Side-chain variants of a minibinder against a ribosomal subunit interface protein

The site considered here, on the ribosomal subunit interface protein from the Parcubacteria group, presents a chemically mixed surface. Prolines, aliphatic side chains and aromatic rings lie among hydroxyl groups and charges of both signs. A binder has to cover the nonpolar parts while compensating any polar group that it cuts off from water.

The target sequence, which may be one domain of the protein, is: MRVVIKGKNTLLTPPIKKYIEQKLIRPTEKLLGGRAQEDVLLELELARTTRHHRKGQVWFAEANLKLGKHLIRAEHEGEGPHEVIDLVENELTREIKSFKERSKTKEIRGARKLKRMLKRV

The starting design, a helical minibinder of 80 residues, is: MKTVEEYYKEALSILGEKRDAAKAFAQKLVDEGADLKTLEDLGTLLSAAVKEAYKNGGKEQARELGWIADAIQFQAEKMQ

Modelled complex:
């Protein structure tokens, strides 16, 4: 799996990079299993935003997971970098599991359909 | 000069206080002469604590630890 991490209006310090690795990168690789070794790109952004804000600092995180021609996207705003990373992890995990369930269902349906066709003869 | 572990214990002693206490704590460390390496090492410990707190379902504690980790990161960014 290739990973690109971008900071906007913030520096990606070693502690934050490690937090991103442990919360977003490693869990995603584990959930993908063998697919993490092929045409997979995880693009991550962590930003301190100045748009549409009335109070102090607001943080934004985004994950774009490209699985060949499929795209899984998660994004959140929050009060700090650790919070937004945690929120993105929760959504990204849900979306990866949902993608795997759709792929598994499609595979089972295809195999069942072929098996039924062969046995009717 | 205090060690990273001594600063980490001090960070834990301010849990339950408001976000401004986290900012004051980070500023105090810089005023006491903490260097970038010390702030980064402390940040690593605090980020690990935040991760563990979320894992254990302690969202309020994770928020409070996060405020301290965020304030330490802010000071480290300023040194660069």
């Amino acid at each position: 799996m290739r990973v690109v991490i971008k900071g906007k209006n913030t520096l990606l310090t070693p502690p934050i990079k490690k937090y991103i690795e442990q919360k977003l990168i490693r869990p995603t690789e584990k959930l993908l299993g063998g697919r993490a070794q092929e045409d997979v790109l995880l693009e991550l952004e962590l930003a301190r935003t100045t748009r549409h804000h009335r109070k102090g600092q607001v943080w934004f995180a985004e994950a774009n997971l490209k699985l060949g021609k499929h795209l899984i996207r998660a994004e959140h705003e929050g009060e700090g970098p650790h919070e937004v990373i945690d929120l993105v992890e929760n959504e990204l995990t849900r979306e990866i599991k949902s993608f795997k369930e759709r792929s598994k269902t499609k595979e089972i349906r295809g195999a069942r359909k072929l098996k039924r066709m062969l046995k009717r003869v | 000069m205090k060690t990273v572990e001594e600063y980490y214990k001090e960070a834990l002693s301010i849990l339950g206080e408001k976000r401004d206490a986290a900012k004051a704590f980070a500023q105090k460390l810089v005023d006491e002469g903490a260097d970038l390496k010390t702030l980064e090492d402390l940040g690593t410990l605090l980020s690990a604590a935040v991760k563990e707190a979320y894992k254990n379902g302690g969202k309020e504690q994770a928020r409070e630890l996060g405020w301290i980790a965020d304030a330490i990161q802010f000071q480290a960014e300023k040194m660069q």

All structures below, and every gain or loss in affinity, are computed estimates rather than measurements. Each variant is made from the current lead and compared with it, beginning with the starting design.

The mutation R19K alters an arginine in binder helix 2 that forms a salt bridge with target E79. It is expected to enhance affinity greatly. Lysine keeps the salt bridge, and elsewhere binder A69 comes to rest against target H82. The smaller charged group may let the binder settle differently while preserving the ion pair. This variant becomes the current lead.

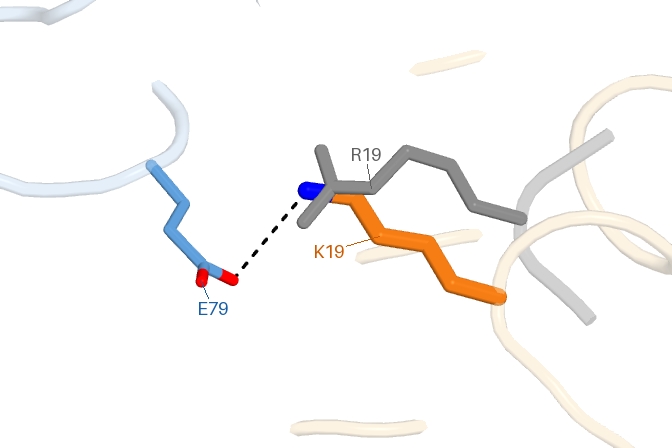
R19K beside target E79, with the old side chain in gray, the new one in orange and the target residue in blue. Dashes in these pictures mark polar contacts in a single prediction; the text goes by what most predictions agree on, which may be fewer bonds.

In binder helix 4, E77Y replaces a glutamate that lies against target T10 and L11, hydrogen bonds to T10 and the L11 backbone, and pairs with the charge of R48. By the model, the variant is far less likely to bind. It has no reliable placement on the target, probably because a large, neutral phenol cannot reproduce the carboxylate's polar network. E77 stays.

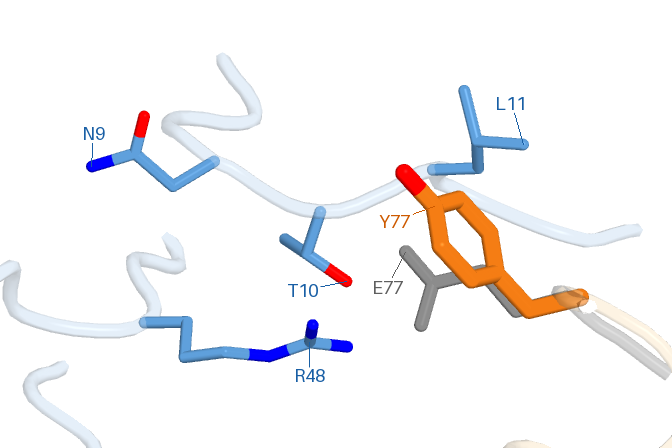
E77Y, overlaid on the earlier design's pose, with target N9, T10, L11 and R48.

G66N adds a side chain in binder helix 4, where glycine only grazes target H82. A large reduction in affinity is expected, and glycine is kept. The model finds no convincing bound arrangement. A glycine with little contact can still matter by leaving room, and asparagine may obstruct the helix's approach.

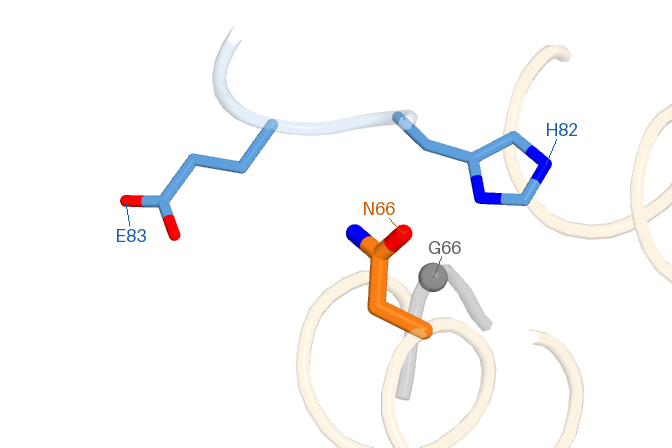
G66N near target H82 and E83.

Binder E40, in helix 3, rests against target P14 and P15, and E40A trims it to a methyl group. This mutation is expected to reduce affinity sharply, so it is dropped. The binding geometry becomes uncertain. The methylene groups of glutamate can cover proline rings, and alanine is plausibly too short to do so.

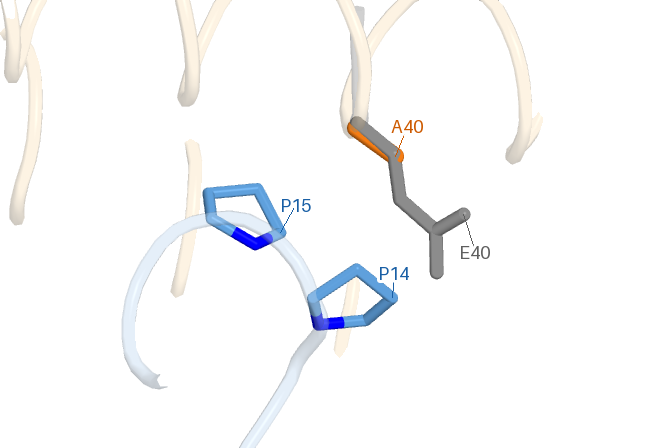
E40A, overlaid on the earlier design's pose, with target P14 and P15.

D70F changes an aspartate in binder helix 4 that touches target G80 and P81 and hydrogen bonds to both the backbone and side chain of H82. The model rates the variant much less likely to bind and cannot position it with confidence. Phenylalanine offers no hydrogen bonding atoms in its side chain, and its bulk may also crowd the start of the target helix. The lead retains D70.

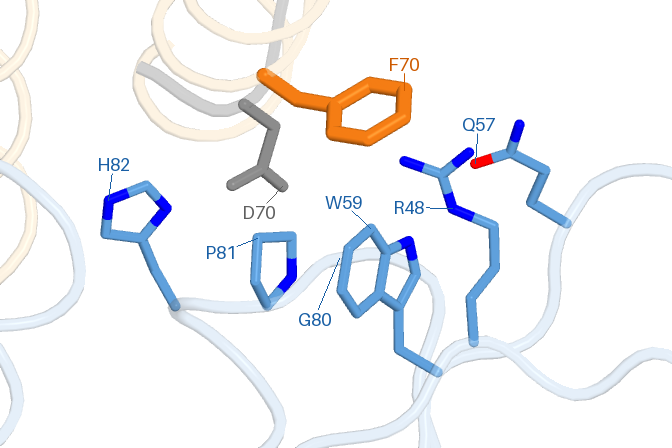
D70F among target R48, W59, G80, P81 and H82.

In binder helix 3, G43N substitutes asparagine for a glycine that just brushes target P15. Predicted affinity falls steeply, and the mutation is set aside. No well-defined complex emerges, which suggests that the helix passes too close to the proline to accommodate an amide side chain.

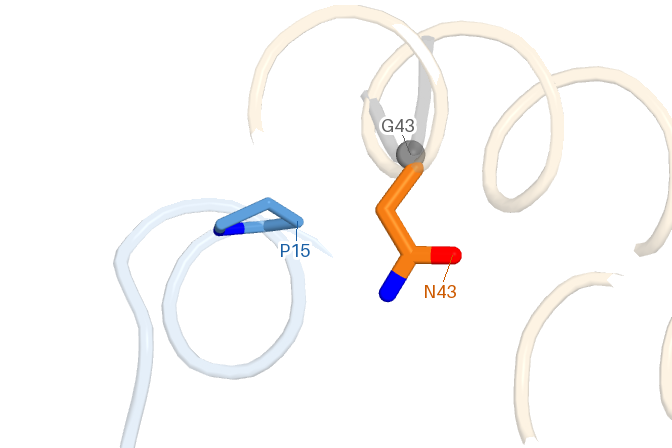
G43N beside target P15.

Y54H exchanges one aromatic ring for another in binder helix 3, where tyrosine lies against target D86. The variant is less likely to bind, by the model. Histidine keeps that contact and adds a hydrogen bond to D86, so the contacts alone do not explain the loss. Perhaps the smaller ring covers less surface, or the new bond fails to repay the cost of displacing water. Y54 remains.

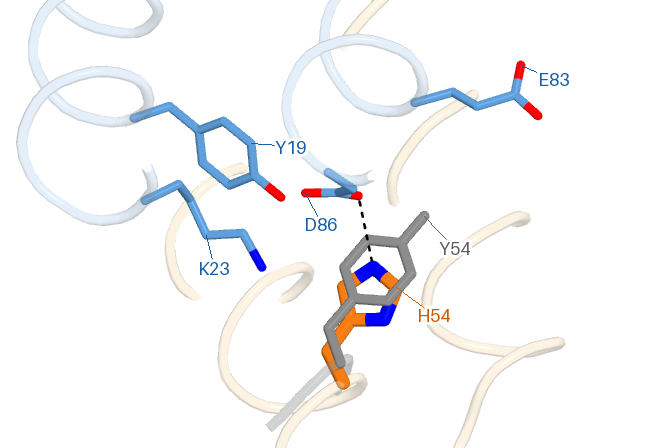
Y54H with target Y19, K23, E83 and D86.

Binder Q73, in helix 4, hydrogen bonds to target T13 and sits against both T13 and I16. Its mutation to tyrosine, Q73Y, is expected to reduce affinity greatly and is not carried forward. The model leaves the binder's position unresolved. A rigid ring probably cannot fit where the flexible glutamine combines packing with a polar contact.

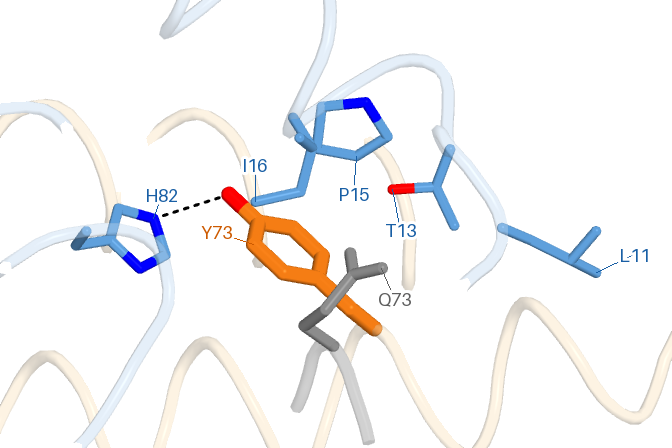
Q73Y with target L11, T13, P15, I16 and H82.

V50L lengthens a nonpolar side chain in binder helix 3 that meets the rings of target Y19 and H82. Binding becomes far less likely in the model, and no dependable pose is found. Since leucine is also hydrophobic, the likely problem is shape: its extra carbon and different branching may hold the two surfaces apart. Valine is retained.

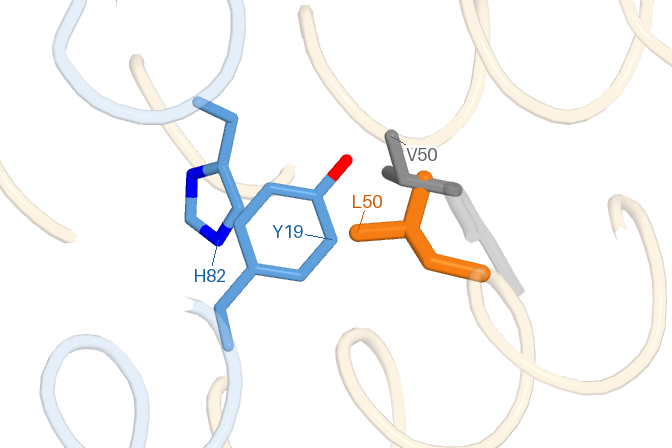
V50L beside target Y19 and H82.

One turn earlier in the same helix, S47W replaces a serine that touches target Y19 and hydrogen bonds to target H82. The expected effect is a large loss of affinity, so the lead is unchanged. The variant cannot be placed reliably. Tryptophan removes the hydroxyl and probably needs much more room than these target rings allow.

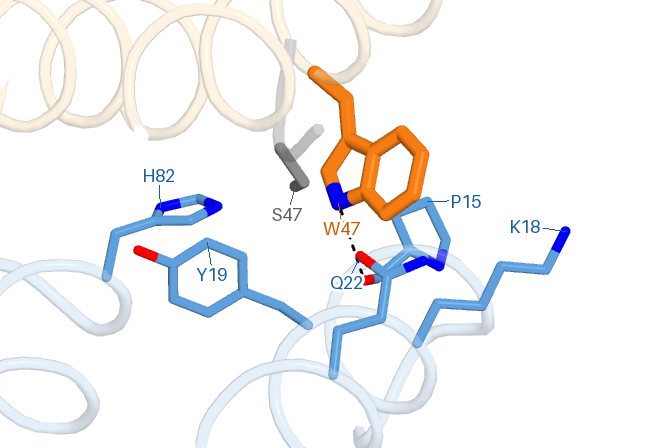
S47W among target P15, K18, Y19, Q22 and H82.

E77D shortens the binder glutamate that engages target T10, L11 and R48, while keeping its charge. The model makes this variant much less likely to bind, with no settled binding mode. Together with E77Y, this suggests that the position needs a carboxylate at a particular distance from the helix, and that aspartate falls short. Glutamate again stays.

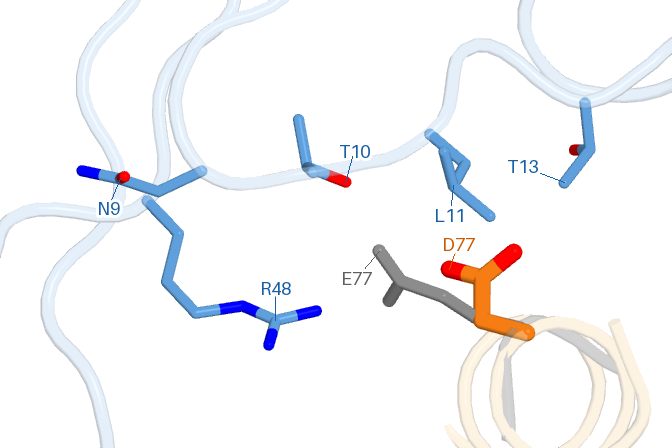
E77D, overlaid on the earlier design's pose, with target T10, L11, T13 and R48.

K51F puts an aromatic ring in binder helix 3, where lysine runs alongside target Q22 and K23. It is expected to reduce affinity substantially and is discarded. Phenylalanine still touches K23 but loses Q22, and binder E40 separates from target P15. The ring may follow this polar surface less well than a flexible chain, shifting the helix enough to disturb a distant contact.

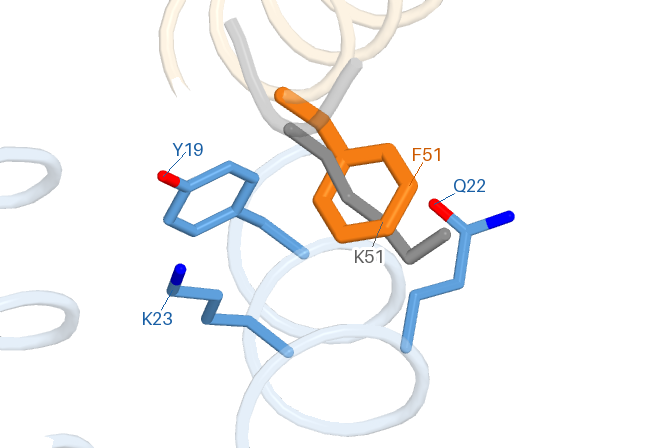
K51F with target Y19, Q22 and K23.

K18G removes the side chain of a binder loop residue that has no persistent contact with the target. By the model, the variant is more likely to bind. Glycine makes no lasting contact either, so the interface offers no direct explanation. Its backbone freedom might ease the turn leading into binder K19. The current lead now carries R19K and K18G.

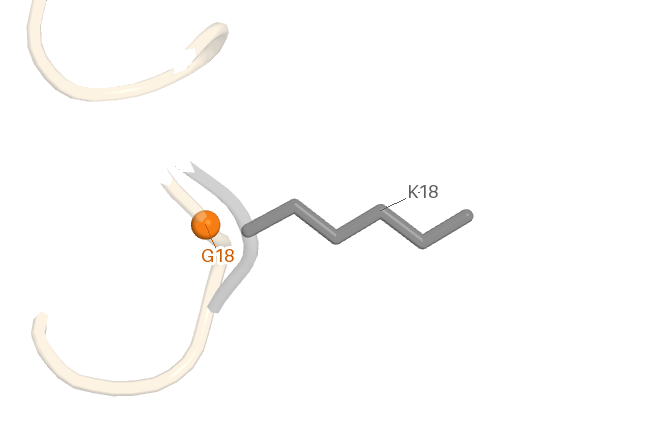
K18G in the binder, with no target residue close enough to be drawn.

S47F places phenylalanine at the binder serine that contacts target Y19 and hydrogen bonds to target H82. Affinity is predicted to drop greatly, and serine is kept. As with tryptophan, no credible complex results. Both rings add bulk and remove the hydroxyl, so these variants cannot separate crowding from the loss of the hydrogen bond.

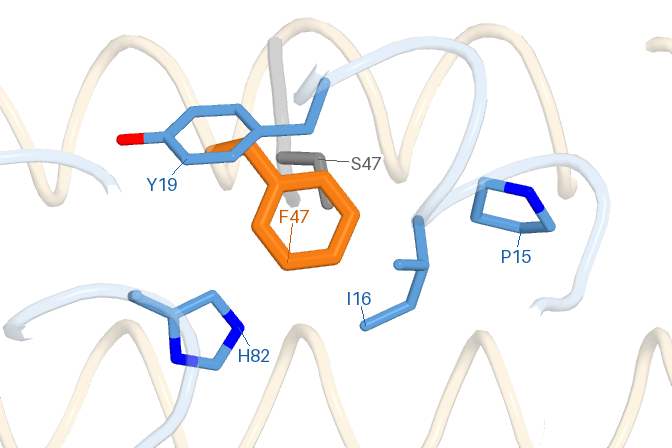
S47F among target P15, I16, Y19 and H82.

D70N converts a binder carboxylate into an amide of similar size; in the current lead, the aspartate touches target P81 and hydrogen bonds to target H82. This mutation is expected to reduce affinity. Asparagine stays against P81 but loses the hydrogen bond, while binder A69 parts from target H82 and binder Q73 from target I16. The carboxylate thus appears to help seat helix 4, consistent with the larger predicted loss for D70F. Aspartate is retained.

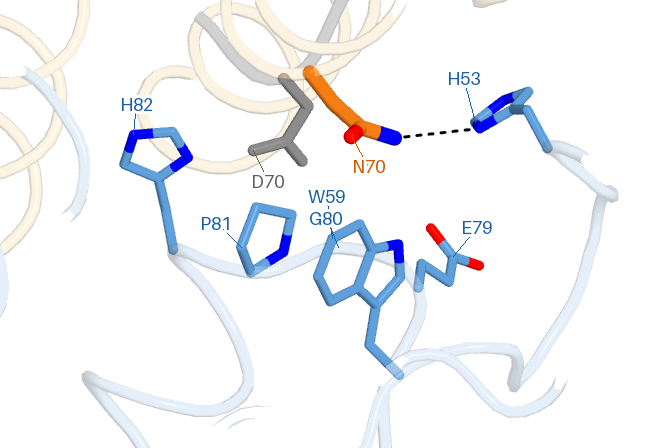
D70N with target W59, E79, G80, P81 and H82.

Y54W enlarges the binder ring that lies against target D86. The resulting variant is less likely to bind, by the model, and is not adopted. Tryptophan keeps the contact and gains a hydrogen bond to D86, but binder V50 no longer meets target H82. Histidine and tryptophan both add this bond and both fare worse than tyrosine, suggesting that the fit of the ring matters more here.

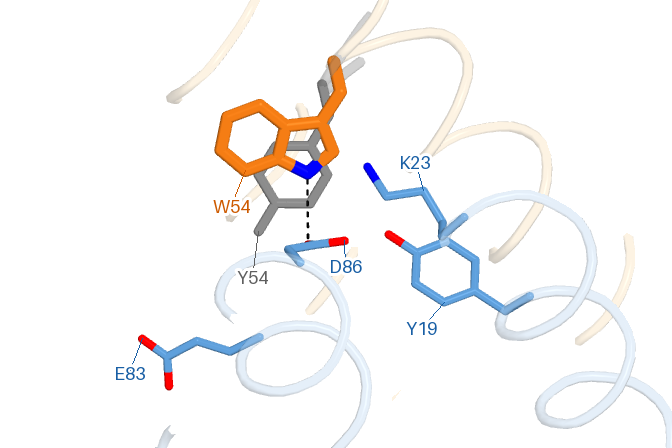
Y54W with target Y19, K23, E83 and D86.

In binder helix 4, A76M extends an alanine that has no consistent contact with the target. It is expected to enhance affinity. Methionine reaches target T13 and P15, and its flexible, nonpolar chain probably covers surface that alanine leaves open without displacing its neighbors. The mutation joins the current lead.

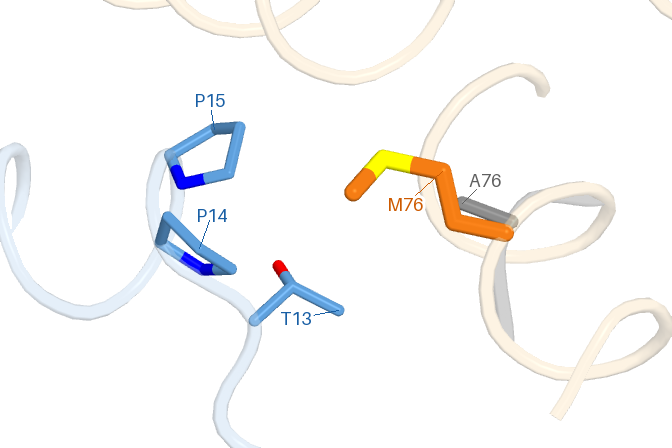
A76M beside target T13, P14 and P15.

The best design of the series combines R19K, K18G and A76M. By the model, it is far more likely to bind than the starting design, and its interface is predicted with confidence. Its sequence is: MKTVEEYYKEALSILGEGKDAAKAFAQKLVDEGADLKTLEDLGTLLSAAVKEAYKNGGKEQARELGWIADAIQFQMEKMQ

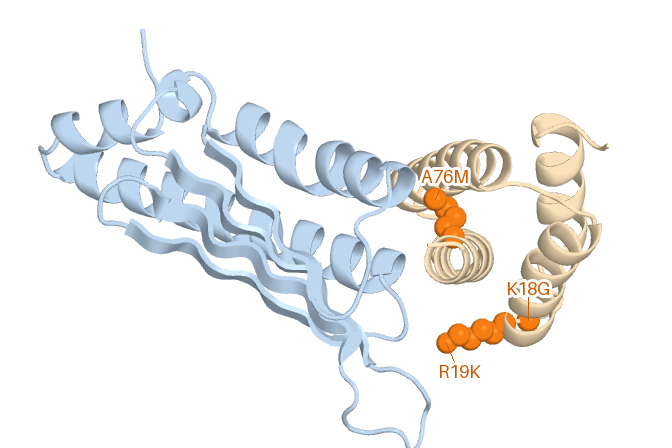
The whole final complex, with the target in pale blue, the binder in pale orange and the side chains that differ from the start as orange spheres.

The predictions favor a binder that carries most of its interface on helices 3 and 4. On helix 4, they favor acids of specific length: glutamate at 77 for target T10, L11 and R48, and aspartate at 70 for target G80, P81 and H82. Glutamine at 73 serves target L11, T13 and I16, while methionine at 76 extends the packing over target T13 and P15. Binder A69 and Q80 also touch target H82 and L11, respectively, although neither is varied here.

On helix 3, the preferred residues are a small hydroxyl-bearing serine at 47 and a compact valine at 50, both against target Y19 and H82. Longer side chains flank them, with binder E40 on target P14, binder K51 along target Q22 and K23, and binder Y54 on target D86. Outside these helices, lysine is favored over arginine at binder position 19 for pairing with target E79, with glycine just before it.

The changes to avoid, according to the predictions, are added bulk at binder G43, S47, V50 and G66, aromatic rings in place of K51, D70, Q73 or E77, shortening of E40 or E77, and neutralization of D70. Exchanging Y54 for histidine or tryptophan is also disfavored despite the extra hydrogen bond. The modelled target favors small residues where the helices pass close, carboxylates that reach their partners, and flexible nonpolar packing where there is room for it.